# Designing a minibinder for an HTH asnC-type domain-containing protein

The target is an HTH asnC-type domain-containing protein from the Rhizobium/Agrobacterium group.

Target sequence: MADLDRIDFRILTILQNDNQISNADLADTVGVSAPTCLRRVRRLREEGVITGDVCIVDPAKIGSNLMIIVEVELSEEDTTSMKEFERNAVAHRLVKQCYLVTGDTDYVLFVSTRDMGEYENFASEMFFSNKLVKKFKTLMVMTRLKNDTTFDVARYNPRS

Starting minibinder: GPKVKIVLVVDSEKVSENPAILEVRVKAKDVPNHEDGGKVKILHPKYKKVYIIGLEVDGDDYYILSFLVDNSLIAKGSTTKVEVP

Here is the predicted structure of the unmutated complex.
């Protein structure tokens, strides 16, 4: 189990905002030696606290013009129906996020498409013609006002 | 070649609070099944393009279908502020 201290949280804060920082600069910023910093970062990766490193792409600059949120309610809420829907949604390349949520809606999906034609084909296959789906509602994203992937780890009190 | 024509019998329709969205109530038996290769389209006297964006089962015999109408409204909403003097 990962036991995180204040230095680990400082490292995570910095790396969530700048993963291109050199180990030397990171070590200097958090107040440890370069070898110590390197070992801590490796441990955070090995223990799965840091799960990956990716670049962030602006969808509009690569022709992914539509971000769409879909609210889905299933006809039946039994385990078999839920697992079947989840499997289909998770496997689909256009589904970027899929959440099982509380309330009257069962799932919330984030979908990215080139245009409305691509979305309509997707929605027809995944939702409209799917007997598992009692209701789906499409929310077109007009503006993505904020997309902050960071967690405010400085608010946590580390404990052993 | 010819496309599958919409054969829906619309029980009622209204423009939602968002004027780009048309809701229609139709008998479920009249709705083409995706497994049969059909697509749901509506021929509307005022709108050039209509996309299905929602469905709700309404009791035993009806669907409420939601369509996005007039693609130009989506493009306007995505990019431009309108300034008022």
């Amino acid at each position: 189990m990962a036991d995180l201290d204040r230095i680990d949280f400082r490292i995570l804060t910095i790396l969530q905002n700048d993963n291109q920082i050199s180990n030397a600069d990171l070590a200097d910023t958090v107040g440890v030696s370069a070898p110590t910093c390197l070992r801590r970062v490796r441990r955070l990766r090995e223990e799965g606290v840091i799960t990956g490193d990716v670049c962030i792409v602006d969808p509009a600059k690569i022709g992914s013009n539509l971000m769409i949120i879909v609210e889905v309610e299933l006809s039946e809420e039994d385990t078999t129906s839920m697992k079947e829907f989840e499997r289909n949604a998770v496997a689909h390349r256009l589904v970027k996020q899929c959440y099982l949520v509380t309330g009257d809606t069962d799932y919330v999906l984030f979908v990215s498409t080139r245009d409305m034609g691509e979305y309509e084909n997707f929605a027809s296959e995944m939702f409209f013609s799917n007997k598992l789906v009692k209701k789906f509602k499409t929310l077109m994203v007009m503006t993505r006002l904020k997309n902050d992937t960071t967690f405010d780890v400085a608010r946590y009190n580390p404990r052993s | 070649g010819p496309k599958v024509k919409i054969v829906l019998v619309v029980d009622s329709e209204k423009v939602s609070e968002n004027p780009a969205i048309l809701e229609v109530r139709v008998k479920a038996k009249d709705v083409p099944n995706h497994e049969d290769g059909g697509k749901v389209k509506i021929l509307h006297p005022k709108y050039k393009k209509v996309y299905i964006i929602g469905l709700e089962v309404d009791g035993d015999d009806y669907y409420i279908l939601s369509f996005l109408v007039d693609n130009s409204l989506i493009a306007k909403g995505s990019t431009t502020k309108v300034e008022v003097p």

None of these binders has been made or assayed, so every structure and binding effect here is a prediction.

## The binder's strands and helix

Trial 1 makes the swaps I52T/L55F in the starting design, and predicted affinity falls. Both positions lie in the binder's third strand. I52 packs against target F128 and hydrogen-bonds through its backbone to target E120, while L55 rests on target F128 and F136 and pairs backbones with F136. The variant cannot be placed reliably on the target. Threonine may be too polar here or phenylalanine too bulky, but the trial does not separate them.

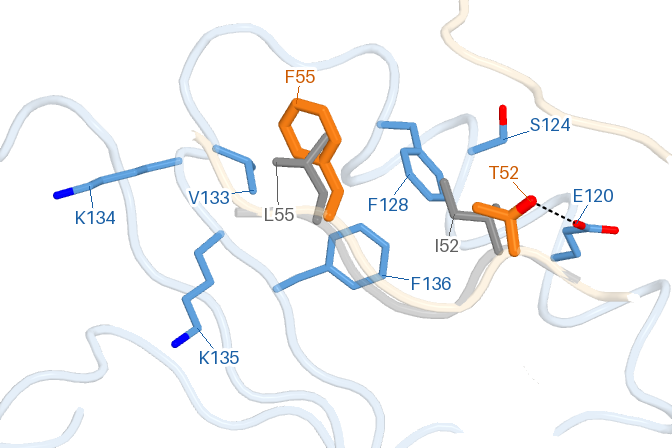
I52T/L55F near target E120, F128 and F136, with old side chains in gray, new ones in orange and target residues in blue. Only one of the repeated predictions is pictured each time, with dashes for its possible hydrogen bonds; the text goes by what most predictions agree on, which may be fewer bonds.

Trial 2, I53F/L68Q, is expected to be a weaker binder than the starting design. Binder I53 lies against target T138 and forms backbone hydrogen bonds with it, and L68, in the fourth strand, covers target M116. No dependable binding mode emerges after the swaps. A ring at 53 could crowd the paired strands, and a polar amide at 68 is probably a poorer partner for methionine.

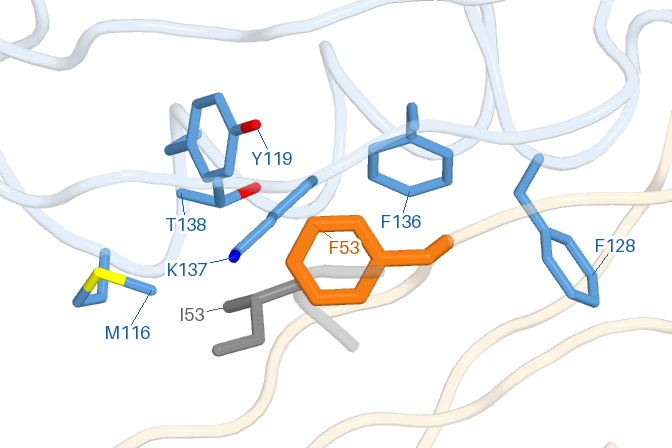
I53F laid onto the earlier design's pose, near target M116, Y119 and T138.

With G37A alone in trial 3, predicted affinity rises sharply. Glycine 37, in the binder's helix, has no steady target contact, and alanine only grazes target F128. Elsewhere, binder H34 gains a hydrogen bond to the backbone of target V133, and I53 gains packing on target Y119 while losing one of its backbone bonds to T138. Alanine favors helices much more than glycine does, so it plausibly steadies this segment and helps seat its neighbors. This design becomes the current lead.

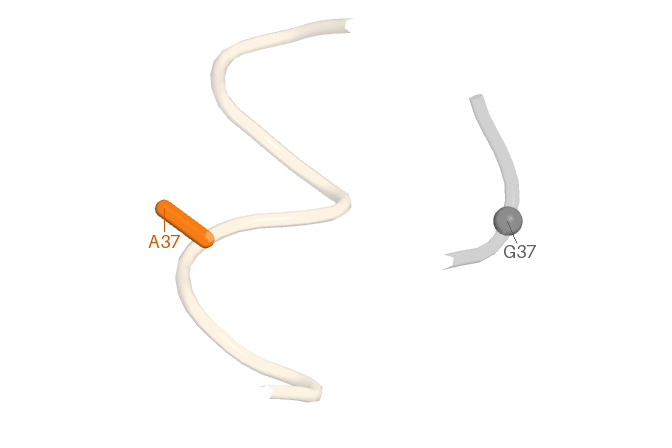
G37A, with the old binder laid onto the new pose and no target residue close enough to be drawn.

## The contacts with target M116, F128 and F136

Trial 4 combines A37E/L68E and is expected to hurt binding badly. It puts one carboxylate where alanine brushes target F128 and another where leucine packs on target M116, and the model no longer finds a convincing complex. Burying a charge against a nonpolar side chain costs it water without supplying a partner, which could apply at either site. The current lead stays.

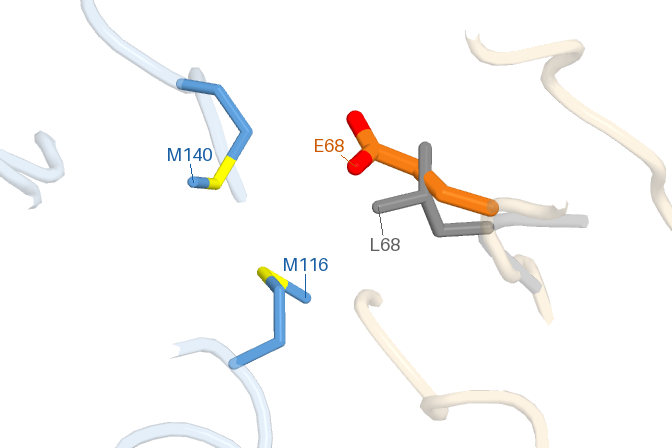
L68E near target M116 and M140.

For I52V/I53K/L65V in trial 5, predicted affinity is far lower than for the current lead. Binder I52 packs on target E120 and F128, I53 on target Y119 and T138, and L65, in the fourth strand, just reaches F128. The variant's placement is uncertain. The two valines shorten side chains near F128 and the lysine brings charge into a packed site, so there are several possible causes, and none of the swaps is kept.

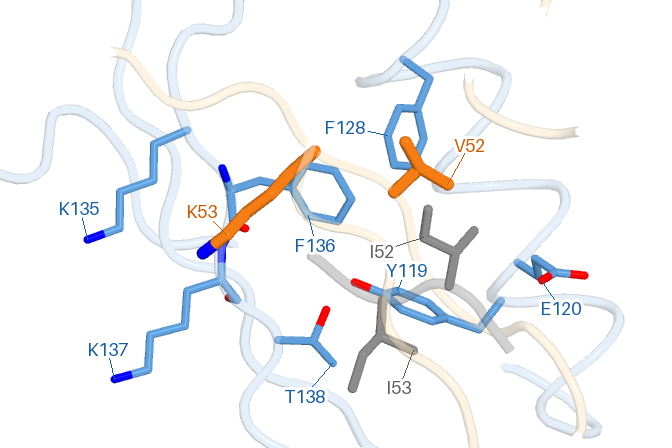
I52V and I53K laid onto the earlier design's pose, near target Y119, E120, F128 and T138.

The Y51Q/L55A variant of trial 6 is expected to be a much weaker binder and is set aside. Binder Y51, in the third strand, lies across target M116 and E120, and L55 spans target F128 and F136. Glutamine lacks the broad face of the ring, and alanine probably cannot reach both phenylalanines. The combined loss of packing surface may be why no reliable complex is predicted.

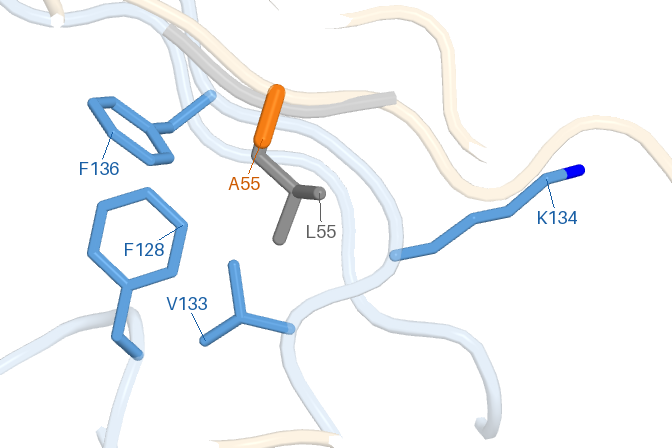
L55A near target F128, V133 and F136.

In trial 7, L55K/E56K, predicted affinity falls, leaving the current lead in place. The complex does hold together. Binder K55 keeps leucine's packing on target F128 and F136, presumably through its long hydrocarbon stem, retains the backbone pairing, and adds a hydrogen bond to the backbone of target V133. K56 still lies against target K135, but the salt bridge made by E56 is gone and like charges now meet.

In the binder's helix, A37 settles onto F128, but H34 loses its packing there and its hydrogen bonds to the backbones of F128 and V133. K55 may be displacing the histidine, and either that or the lost salt bridge could account for the decline.

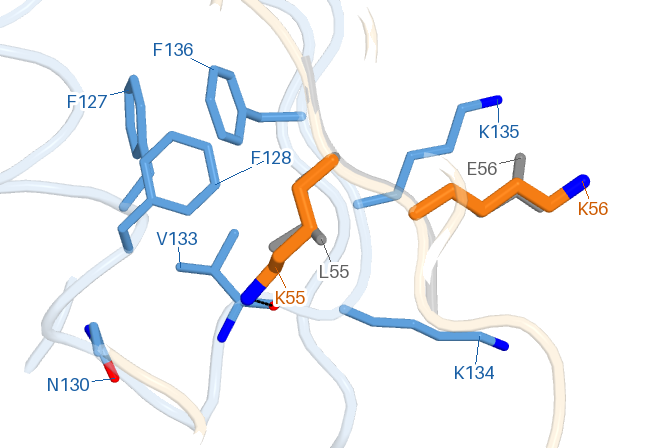
L55K/E56K near target F128, V133, K135 and F136.

## The rim of the interface

Trial 8 introduces S16T/K46D/S72N, and predicted affinity is higher. Serine 16, in the binder's first strand, only skims target M142, whereas threonine packs against it. Threonine adds a methyl group and suits strands well, which may explain the closer fit. Loop positions 46 and 72 make no steady target contact before or after, and binder A37 now packs on target F128. No single swap can be credited, and all three enter the current lead.

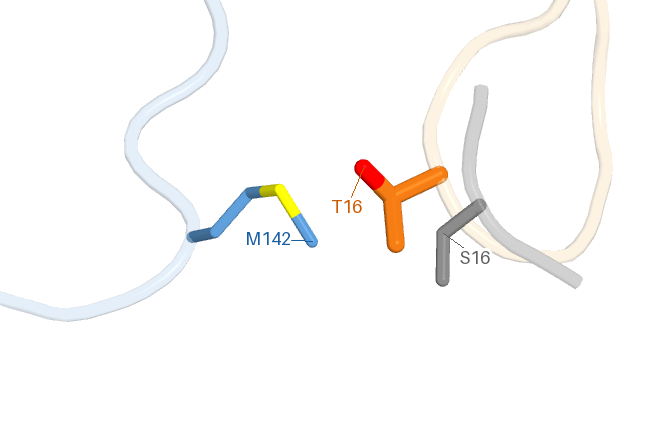
S16T beside target M142.

Trial 9 pairs T16L/I52H, which is expected to hurt and is not kept. Binder L16 loses the contact that threonine makes with target M142, so extra nonpolar bulk does not secure it. H52 preserves the backbone bond to target E120 and the packing on E120 and F128, but neighboring I53 loses contact with target Y119. Either missing contact could contribute, and histidine may fit less snugly than isoleucine even with the same partners.

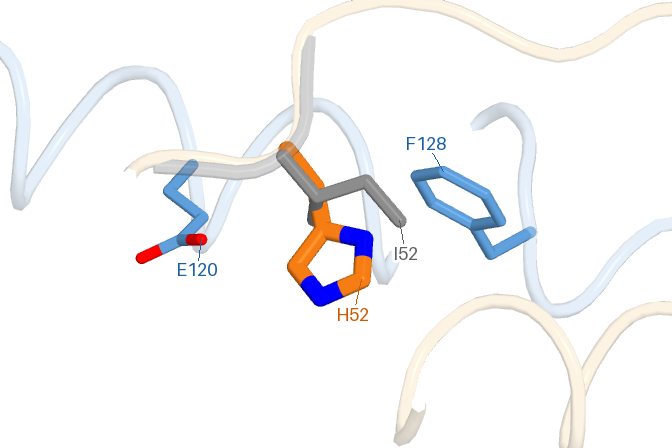
I52H beside target E120 and F128.

Predicted affinity rises with P19E/N33E in trial 10, and this variant takes over as the current lead. Position 19 is in the binder's second strand and position 33 is in the loop just before its helix. Neither touches the target steadily in either form, so contacts do not explain the gain. Replacing proline restores a backbone NH that might help the strand, and the added negative charge might matter at a distance.

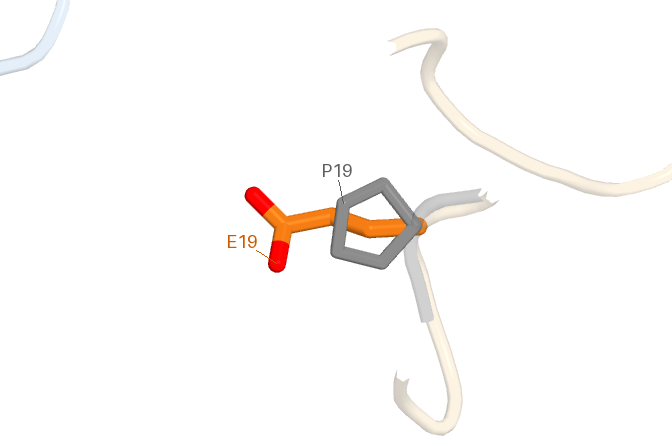
P19E, with no target residue close enough to be drawn.

## The binder's F128-facing surface and outlying positions

Trial 11, Y51N/L65S, is expected to be a far weaker binder, and the current lead stands. Small polar residues replace the tyrosine that covers target M116 and E120 and the leucine at the edge of target F128. The model gives no trustworthy placement. As in trial 6, losing the ring at 51 accompanies a steep predicted decline, though again with a second swap. Serine at 65 might also loosen the binder's own packing.

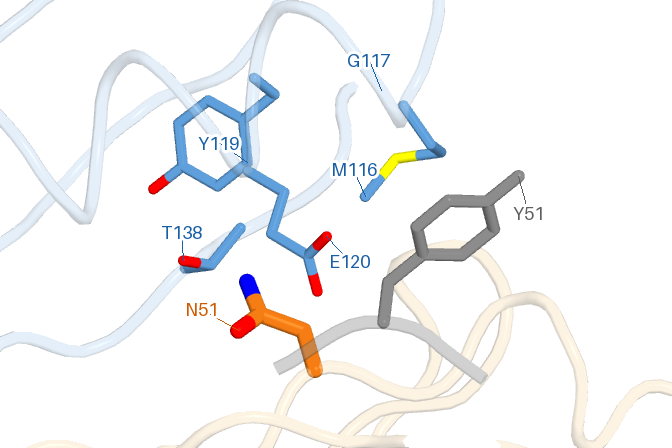
Y51N laid onto the earlier design's pose, near target M116, Y119 and E120.

With A37D/G38A/G54I in trial 12, predicted affinity falls steeply and the swaps are dropped. Binder A37 packs on target F128, its helix neighbor G38 lightly touches the same ring, and G54, in the third strand, grazes F128 and F136. The variant has no well-defined bound arrangement. Aspartate puts charge against the ring, and the glycines may mark places where the chains approach too closely for larger side chains.

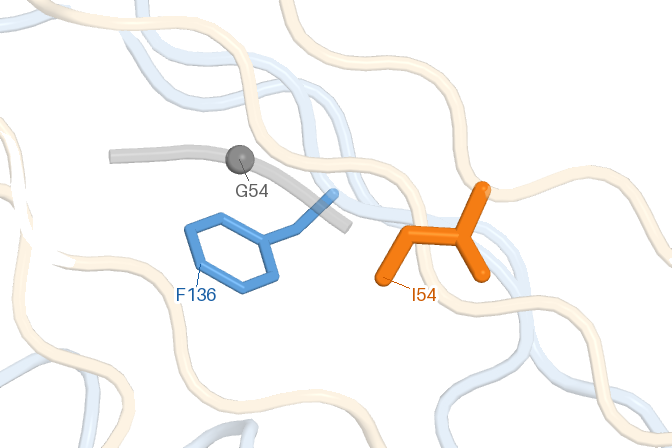
G54I laid onto the earlier design's pose, near target F136.

Trial 13 makes the single swap A28K, which is expected to hurt greatly and is not carried forward. Binder A28 sits in a loop with no steady target contact, yet the variant cannot be positioned with any certainty. No lost contact at 28 explains this. One possibility is that the small alanine supports the shape of the loop leading toward the helix.

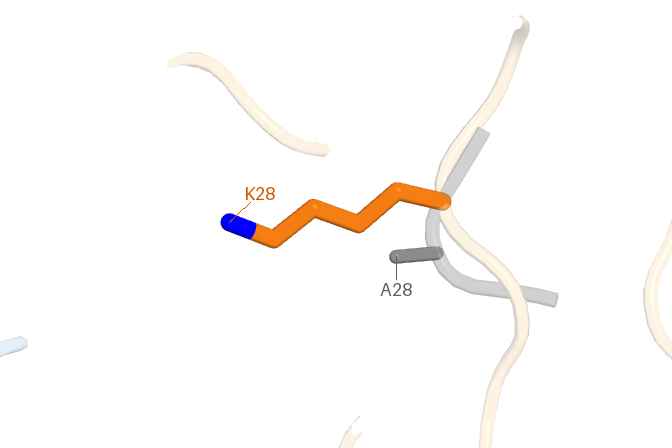
A28K laid onto the earlier design's pose, with no target residue close enough to be drawn.

The L8E/K27P variant of trial 14 is expected to be a stronger binder and becomes the current lead. Positions 8 and 27, in the binder's first and second strands, have no steady target contact before or after, so the cause appears indirect. Proline may restrict the chain where it enters the loop, and both swaps make the binder's net charge more negative.

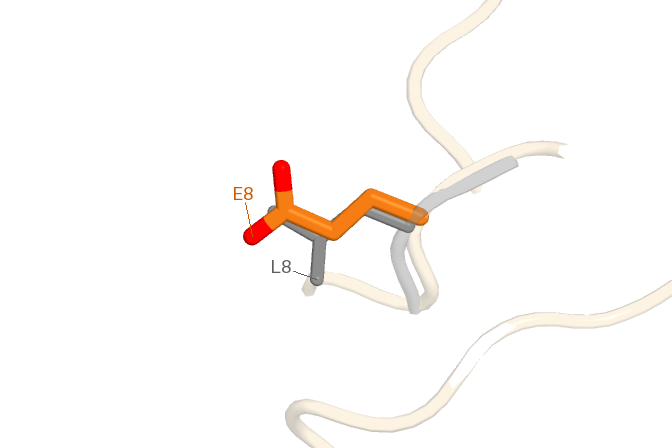
L8E, with no target residue close enough to be drawn.

For H34E/A37D in trial 15, predicted affinity is much lower, so the current lead is retained. Binder H34 packs on target F128 and K131 and hydrogen-bonds to the backbones of F128 and V133, while A37 also packs on F128. The variant lacks a reliable binding mode. Glutamate has no ring to pack and cannot normally donate a hydrogen bond to a backbone carbonyl, and aspartate again sets charge against phenylalanine. Either could be responsible.

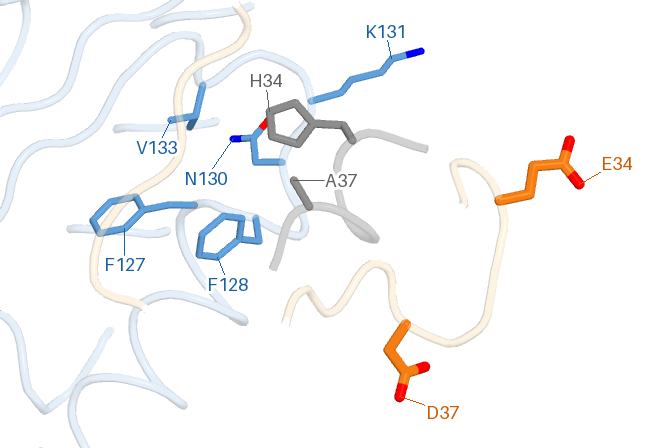
H34E/A37D laid onto the earlier design's pose, near target F128, K131 and V133.

## What this target wants from a binder

The best design overall comes from trial 14 and carries L8E/S16T/P19E/K27P/N33E/G37A/K46D/S72N. Its predicted affinity is far higher than that of the starting design, and its interface is modelled with confidence.

Final sequence: GPKVKIVEVVDSEKVTENEAILEVRVPAKDVPEHEDAGKVKILHPDYKKVYIIGLEVDGDDYYILSFLVDNNLIAKGSTTKVEVP

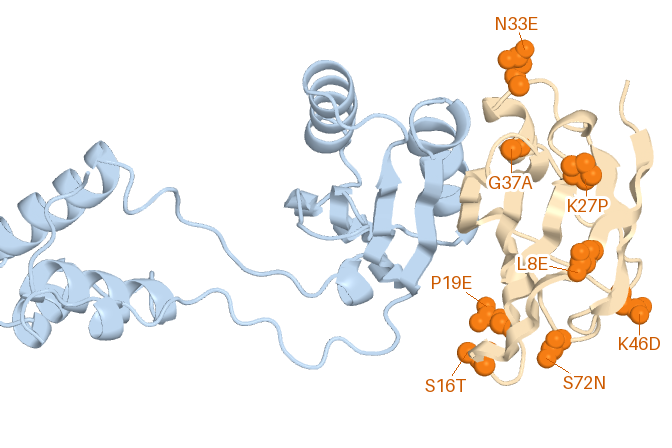
The whole final complex, with the target in pale blue, the binder in pale orange and side chains that differ from the start as orange spheres.

The predictions favor a binder strand running along target K134 to T138, with backbone hydrogen bonds from binder V57 to K134, L55 to F136 and I53 to T138. Large, mostly nonpolar side chains carry the packing: Y51 and L68 on target M116, I52 and L55 on target F128, and I53 on target Y119. An acidic residue at binder position 56 complements target K135.

In the binder's helix, they favor a histidine at 34 that can both pack and hydrogen-bond, and a small, helix-forming alanine at 37, the only swap with an isolated predicted benefit. Binder E35 adds a backbone bond to target F128 and packs on S129. Threonine at 16 belongs to a favorable combination, but its contact with target M142 is not among the main ones in the final model.

The predictions argue against charge at binder positions 34, 37, 53, 55 and 68, smaller side chains at 51, 52, 55 and 65, and added bulk at glycines 38 and 54, although all of that evidence comes from combined swaps. Lysine at 28 is disfavored on its own. Acidic swaps feature in the favorable combinations only at positions that make no steady target contact, so the predictions favor keeping new negative charge there and away from target F128 and M116.